# Recognizing a Gnk2-homologous domain with a nanobody

A tyrosine on a β-strand offers a binding partner both an aromatic ring to lean against and a backbone to pair with. Such a residue marks the site on this target, a Gnk2-homologous domain-containing protein from Solanoideae.

Target sequence: MCWFSSFVRSEPNTKVENYICNGNVYDKTGPFSLSLAYVVEGLQNVTPNQGYDYYITSPYPNDALAYGHATCNSIIEFSDCGLCLSSAKSFLLSTCDGSIGGQVQFGDCSMRYEQYSFS

Starting nanobody: QVQLVETGGGLVQTGGSLRLSCKASGRSISRYMMGWFRQAPGKERDFVAKISRNGDLITYADSVKGRFTISRDNASNMVYLLMNNLKPEDTAVYYCAAARIQSYGQTDPDEYDYWGQGTQVTVSS

Structure prediction before any mutation:
């Protein structure tokens, strides 16, 4: 009786609209790999509850900081913002694997990381 | 510092197939976005196809979409272009190219850092 109503769900638009991966790479056994993990995880988990626009910096070490930024389209639900940013994190860690900086724009969200502060 | 050498060109009839190979040496191609370009007589070097460093994103020029397939084998340091249903307008020197920066679009030859010497493909009517 309610078969169709229980399967209607929204999905974020994760079509890649733009991206760039820095040509320079970091040492995956070095401290930046941990700083990057901190930043992209934080962007995924916090941005939906910080107004869909969030900047983060890793806490230490000072000579291997990572800086990140994420946004979500204002019209999507909190859960879709989280799903979109999970996809953006996976995209950057796979497509830009090893890059000292990268960014991606999906239809409904964006994510960027660098070794330097930016706005 | 990566050297690229193309092979597999030749003469083929319309409707035929060829597979081009690009052998890289000096460095692993795992660090590069790889592309194929072609240059017909009297024309500029035109984009054919590109493939991301790990192979997850592939782009084709509209004129070759559905007929050509780019692939890479990072373990053997090779890039391939399988060309099916060849047409006389596919006649050109084909070049393998590598770029350190990987980005969306990236179809301009000036965005690629290293080039092979090319291999001739001739498609007869």
């Amino acid at each position: 009786m309610c078969w169709f109503s229980s399967f209607v769900r929204s999905e974020p638009n994760t079509k890649v609209e733009n991206y760039i991966c820095n040509g320079n790479v970091y040492d995956k056994t070095g401290p930046f790999s941990l700083s990057l993990a901190y930043v992209v995880e934080g962007l995924q988990n916090v941005t939906p509850n910080q107004g869909y626009d969030y900047y983060i910096t890793s806490p230490y070490p000072n000579d291997a900081l990572a800086y990140g930024h994420a946004t979500c389209n204002s019209i999507i639900e909190f859960s879709d913002c989280g799903l979109c940013l999970s996809s953006a994190k996976s995209f950057l860690l796979s497509t830009c694997d090893g890059s000292i900086g990268g960014q991606v724009q999906f239809g409904d969200c964006s994510m960027r990381y660098e070794q330097y502060s930016f706005s | 510092q990566v050297q690229l050498v193309e092979t597999g060109g030749g003469l083929v009839q319309t409707g035929g197939s060829l597979r081009l190979s690009c052998k890289a040496s000096g460095r692993s191609i795992s660090r590069y976005m790889m592309g194929w370009f072609r240059q017909a007589p009297g024309k500029e070097r035109d984009f054919v196809a590109k493939i991301s460093r790990n192979g997850d994103l592939i782009t084709y020029a509209d004129s070759v979409k559905g007929r050509f397939t780019i692939s890479r084998d990072n373990a053997s340091n090779m890039v391939y272009l399988l060309m099916n249903n060849l047409k006389p307008e596919d006649t050109a020197v084909y070049y393998c190219a590598a770029a350190r920066i990987q980005s969306y679009g990236q179809t301009d030859p000036d965005e690629y850092d290293y080039w092979g010497q090319g291999t001739q493909v001739t498609v007869s009517s």

All structures and shifts in binding described here are computed predictions rather than laboratory observations. Residues are numbered sequentially along each chain, not by an antibody scheme.

The target's tyrosine, Tyr19, lies in a strand running from Glu17 to Cys21, near a helix bearing Phe91, Ser94 and Thr95. In the starting model, the nanobody's CDR3 loop follows the strand, CDR2 meets the helix, and CDR1 reaches a neighboring loop. Each candidate is made from, and compared with, the best design so far, called the parent sequence.

## Ile101 to Asp

Ile101 in CDR3 rests against target Ile20. Replacing it with aspartate is predicted to destabilize the complex greatly, so the parent sequence stands. Asp101 hydrogen-bonds to the backbone of target Gly23 but gives up the hydrophobic contact. The new bond probably cannot repay the cost of drawing a carboxylate out of water.

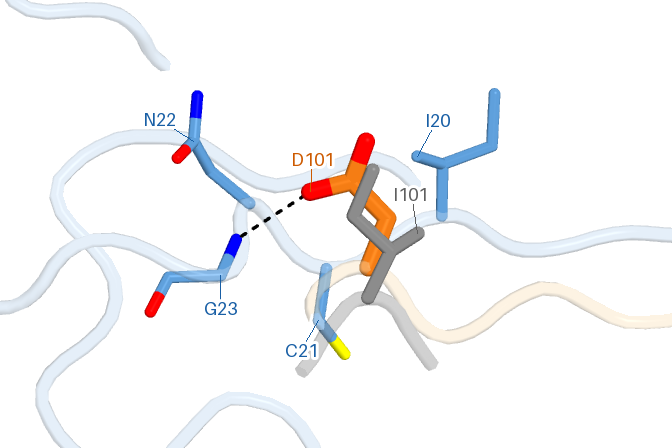
Ile101 to Asp, with the old side chain gray, the new one orange, and target Ile20, Cys21, Asn22 and Gly23 blue. In every panel, a dashed line is a polar contact in that particular model; the description keeps to bonds found in a majority of the models.

## Arg31 to Leu, Gln102 to Lys, Ser103 to Pro

Arg31 in CDR1 touches target Val25, and Ser103 in CDR3 touches target Ile20. The nanobody's Gln102 lies against target Tyr19 and Cys21, pairs backbones with Cys21, and hydrogen-bonds to the backbone of target Thr95.

Together, the changes are predicted to destabilize the complex severely and are dropped. No reliable binding geometry emerges. Proline may distort the paired backbone, although its effect cannot be separated from the others.

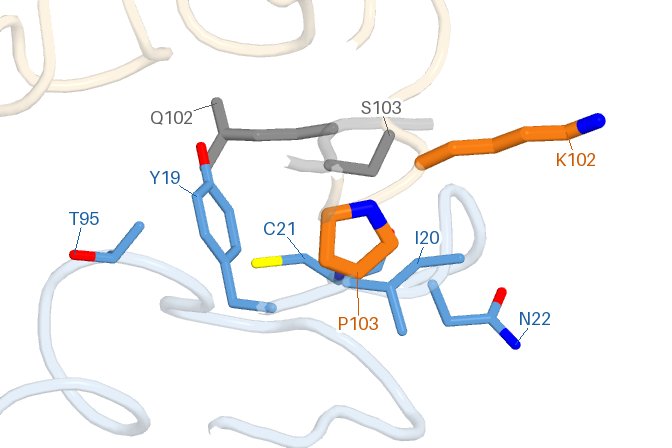
Gln102 to Lys and Ser103 to Pro, overlaid on the parent pose near target Tyr19, Ile20, Cys21 and Thr95.

## Arg53 to Ser, Asp56 to Asn, Tyr104 to Met

In CDR2, Arg53 hydrogen-bonds to target Ser99 and Asp56 to target Thr95. Tyr104 in CDR3 covers target Val16 through Tyr19 and pairs with the Tyr19 backbone.

This combination is predicted to stabilize the complex, and the candidate becomes the parent sequence. Ser53 bonds to the backbone of target Thr95, Asn56 preserves the bond to that threonine, and the nanobody's Asn54 now touches and bonds to it too. Met104 lies along target Val16, Asn18 and Tyr19 without the backbone pairing, and the nanobody's Leu57 reaches Val16. Packing against target Ile20 and a bond to the target's Ser94 backbone are lost. The richer network around Thr95 may outweigh these losses, but no single change can be credited.

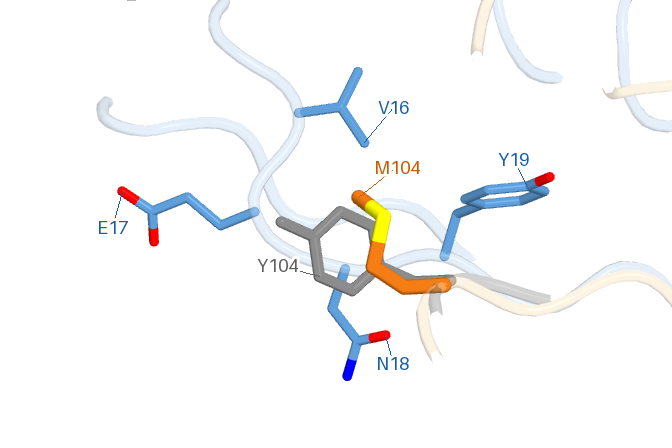
Tyr104 to Met beside target Val16, Glu17, Asn18 and Tyr19.

## Ser28 to Thr

Ser28 in CDR1 has no lasting contact with the target. With threonine there, predicted stability is essentially unchanged, and serine stays. Thr28 is equally unengaged, which probably explains the indifference, although the nanobody's Asn54 loses its packing against target Thr95.

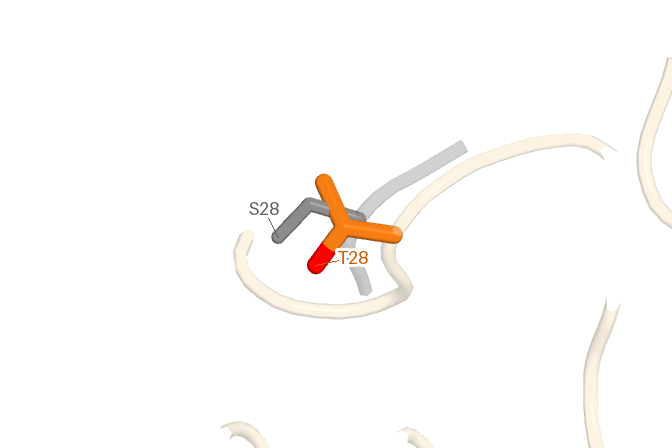
Ser28 to Thr, with no target residue near enough to draw.

## Asn56 to Phe

An aromatic ring replaces the CDR2 amide that hydrogen-bonds to target Thr95. The prediction is a strongly destabilized complex, so asparagine is retained. Phe56 loses the bond and finds no stable contact in exchange, suggesting that this position suits a compact polar group.

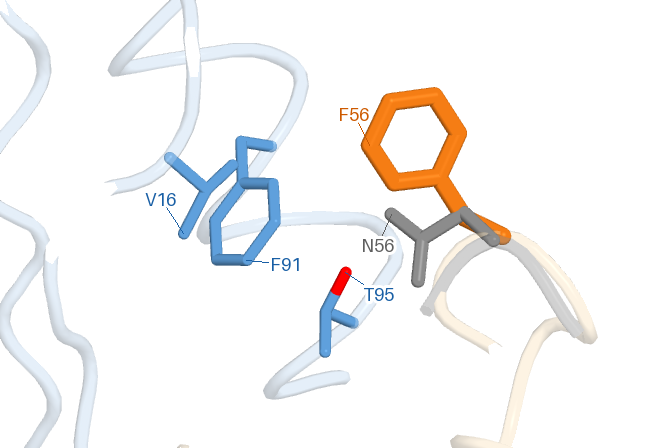
Asn56 to Phe near target Val16, Phe91 and Thr95.

## Ser103 to Tyr

In the current parent sequence, Ser103 only grazes target Tyr19 and Ile20. Tyrosine is predicted neither to stabilize nor to destabilize the complex appreciably, and it is not adopted. The nanobody's Tyr103 and Ile101 both settle against target Ile20, while its Met104 loses target Val16. The gains and the loss may cancel.

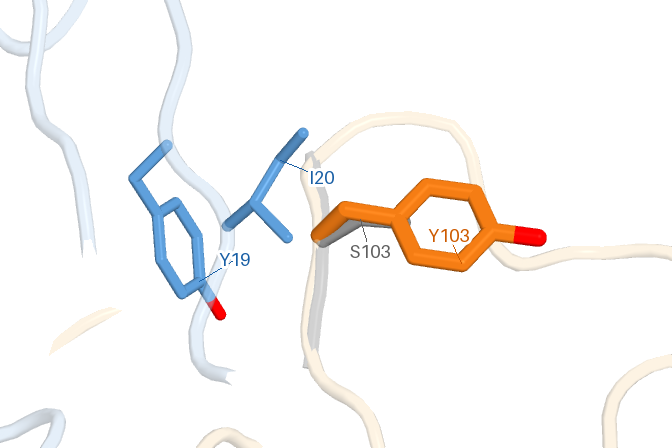
Ser103 to Tyr beside target Tyr19 and Ile20.

## Arg31 to Tyr, Ser53 to Tyr, Ser103 to Arg

Arg31 now hydrogen-bonds to the backbone of target Asp97, close to the like charge of target Lys28. Ser53 bonds to the target's Thr95 backbone, and Ser103 brushes the strand.

A large destabilization is predicted, and the parent sequence is kept. The nanobody's placement becomes uncertain. A ring at position 53 could crowd the helix, but the starting design accommodates arginine there, so size alone is an incomplete explanation.

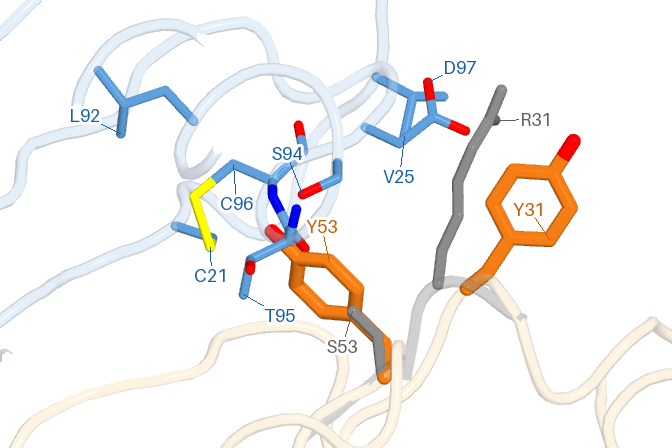
Ser53 to Tyr and Arg31 to Tyr, superimposed on the parent pose near target Val25, Ser94, Thr95 and Asp97.

## Arg31 to Ser, Ser53 to Ala, Leu57 to Gly

Each change trims a side chain. Arg31 and Ser53 bond to the target backbone at Asp97 and Thr95, respectively, while Leu57 in CDR2 sits against target Val16, Tyr19 and Phe91.

The trimming is predicted to destabilize the complex sharply and is discarded. With no dependable pose to inspect, the combined loss of hydrogen-bonding groups and hydrophobic surface is only a plausible cause.

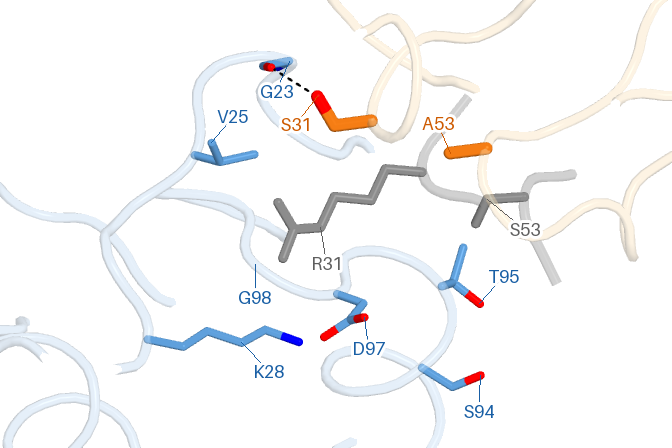
Arg31 to Ser and Ser53 to Ala near target Val25, Lys28, Thr95 and Asp97.

## Arg31 to Asn, Met33 to Lys, Ser53 to Asp

This candidate alters the same partners of target Asp97 and Thr95, along with Met33 in CDR1, which lightly touches target Tyr19. The complex is predicted to be far less stable, and none of the changes is kept. The binding geometry is unresolved. Aspartate could not donate a hydrogen bond to a backbone carbonyl as serine can, but the other changes may matter as much.

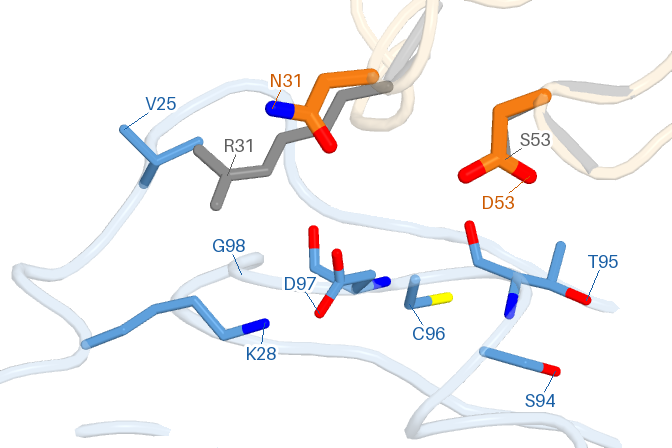
Arg31 to Asn and Ser53 to Asp, placed on the parent pose near target Lys28, Thr95 and Asp97.

## Arg31 to Phe, Asn56 to Arg, Ser103 to Asp

Arg31 bonds to the target's Asp97 backbone and Asn56 to target Thr95, while Ser103 skims the strand. Substituting all three is predicted to destabilize the complex heavily, leaving the parent sequence in place. The new contacts cannot be read reliably, though disruption of those hydrogen bonds may contribute.

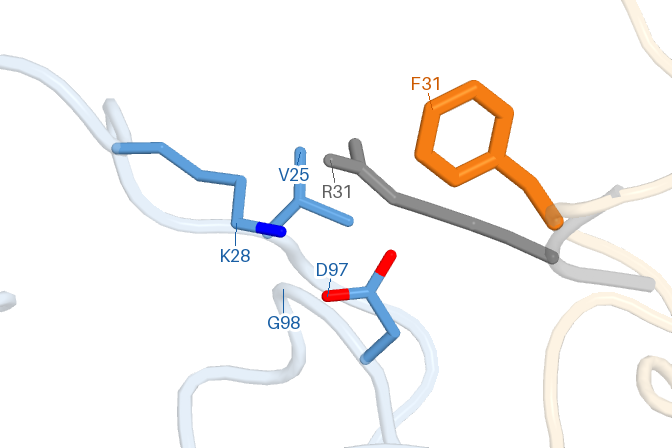
Arg31 to Phe, overlaid on the parent pose beside target Val25, Lys28, Asp97 and Gly98.

## Ser53 to Thr, Ser103 to Leu, Met104 to Phe

Ser53 engages the target's Thr95 backbone, Ser103 has marginal contact with the strand, and Met104 lies along target Val16, Asn18 and Tyr19. These changes are set aside, since they are predicted to destabilize the complex greatly. No trustworthy pose explains why. Tyrosine is accommodated at positions 103 and 104 in earlier designs, which casts some suspicion on the branched Thr53 without isolating it.

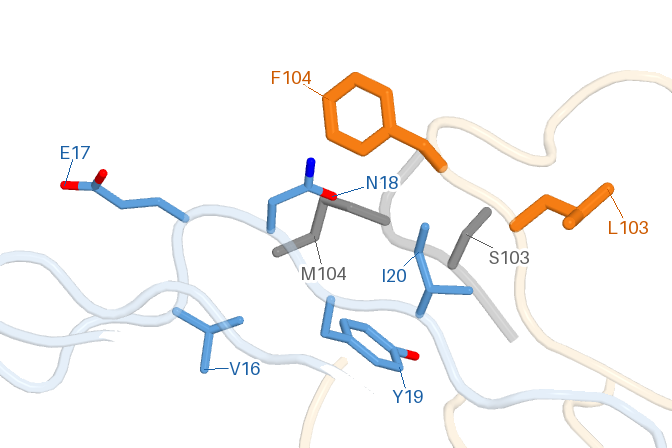
Met104 to Phe and Ser103 to Leu, superimposed on the parent pose along target Val16 through Ile20.

## Ser53 to Gly, Leu57 to Phe, Gln102 to Phe

Ser53 and Gln102 both bond to the backbone of target Thr95. Gln102 also engages target Tyr19 and Cys21, and Leu57 covers target Val16, Tyr19 and Phe91.

Predicted stability falls steeply, and the parent sequence remains. The nanobody has no well-defined position. Removing side chains that bond to Thr95 may be responsible, as may the introduction of rigid rings.

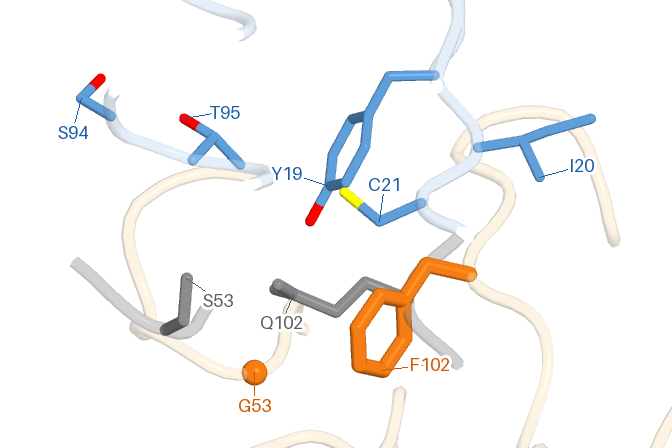
Gln102 to Phe and Ser53 to Gly near target Tyr19, Cys21, Ser94 and Thr95.

## Arg31 to His

Here Arg31, bonded to the target's Asp97 backbone and close to target Lys28, changes alone. Histidine is predicted to destabilize the complex, so arginine stays.

His31 keeps the bond, touches target Val25 and avoids the like-charge pairing. Elsewhere, Asn54 regains the target's Ser94 backbone and Leu57 loses target Val16. These contacts do not readily explain the result. Arginine's attraction to the acidic Asp97 may outweigh its repulsion from Lys28.

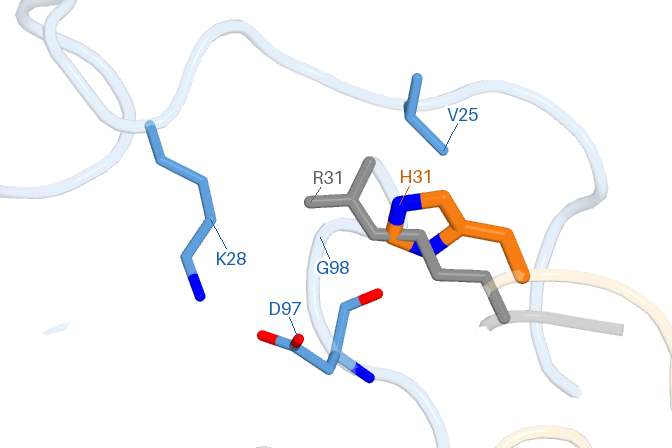
Arg31 to His beside target Val25, Lys28, Asp97 and Gly98.

## Met33 to Pro

Met33 makes only glancing contact with target Tyr19. Proline in its place is predicted to destabilize the complex severely and is not carried forward. Pro33 has no persistent target contact, and the nanobody's Asn54 loses both its bond to and its packing against target Thr95. The effect is probably indirect: proline constrains the backbone and lacks an amide hydrogen, which could disturb the neighboring CDR2.

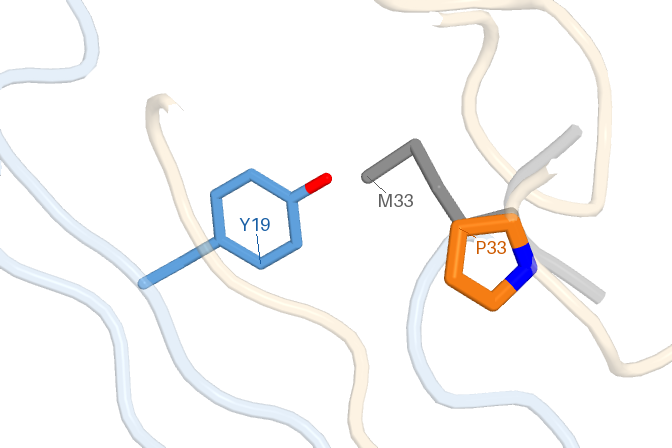
Met33 to Pro near target Tyr19.

## Leu57 to Met

Leu57 occupies the hydrophobic patch formed by target Val16, Tyr19 and Phe91. Methionine is predicted to stabilize the complex and enters the parent sequence.

Met57 touches the same residues, while Asn54 loses its bond to target Thr95 and Gln102 its packing against target Tyr19. The contacts alone therefore do not account for the gain. A flexible, unbranched chain may simply fit the patch more closely.

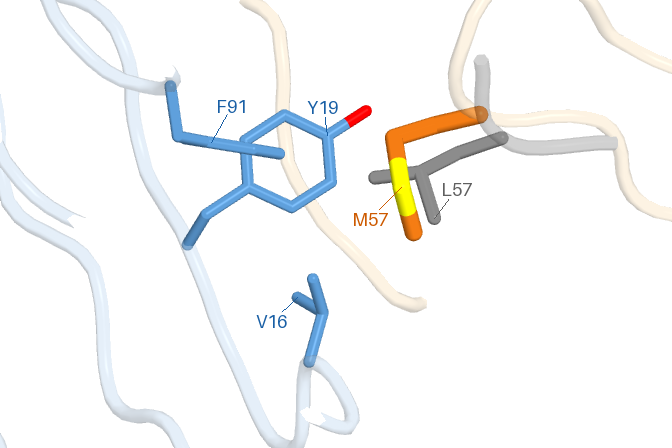
Leu57 to Met against target Val16, Tyr19 and Phe91.

## Ile101 to Arg

By now, Ile101 merely brushes target Ile20, Cys21 and Gly23. The change to arginine is predicted to stabilize the complex, and it is kept.

Arg101 brushes those residues and target Asn22, without a defined bond. Since aspartate here is strongly disfavored in the starting design, a longer-range preference for positive charge is plausible, perhaps involving target Glu17 or Asp97. No direct contact establishes this.

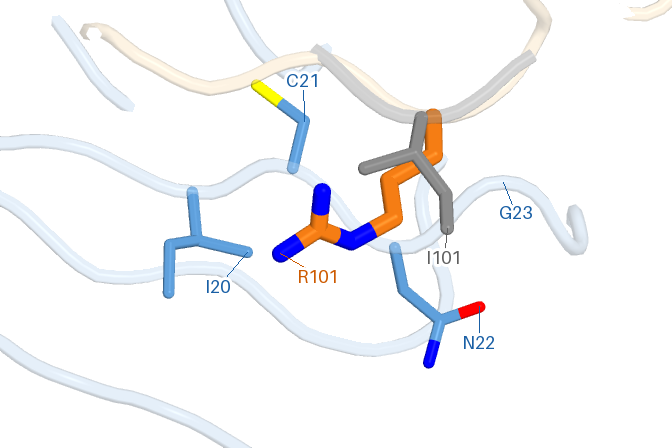
Ile101 to Arg beside target Ile20, Cys21, Asn22 and Gly23.

## The resulting nanobody

The best design overall carries Arg53 to Ser, Asp56 to Asn, Leu57 to Met, Ile101 to Arg and Tyr104 to Met. Its complex is confidently modelled and is predicted to be far more stable than the starting one.

Final sequence: QVQLVETGGGLVQTGGSLRLSCKASGRSISRYMMGWFRQAPGKERDFVAKISSNGNMITYADSVKGRFTISRDNASNMVYLLMNNLKPEDTAVYYCAAARRQSMGQTDPDEYDYWGQGTQVTVSS

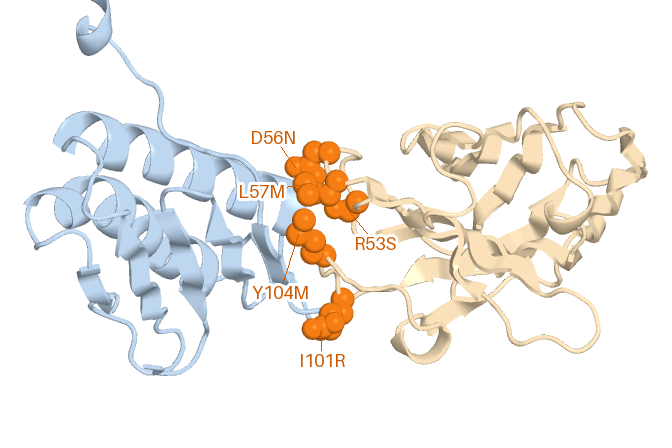
The whole final complex, with the target pale blue, the nanobody pale orange, and side chains that differ from the start as orange spheres.

## What this target asks of a binder

The predictions favor compact polar side chains around target Thr95, supplied by the nanobody's Ser53, Asn54 and Asn56, with Gln102 also bonding to its backbone. Around target Tyr19, they favor flexible hydrophobic cover from Met57 and, less certainly because it is never introduced alone, Met104. CDR3 pairs its backbone with target Cys21 and Tyr19 through positions 102 and 104, while its Arg100 rests on target Gly23.

Arginine is preferred at nanobody positions 101 and 31, the latter forming a salt bridge with target Asp97 in the final model. Positions 28 and 103 tolerate the single changes tried, without predicted benefit. The predictions argue against aspartate at 101, phenylalanine at 56, proline at 33 and, less strongly, histidine at 31, and against combinations that strip hydrogen-bonding partners from target Thr95.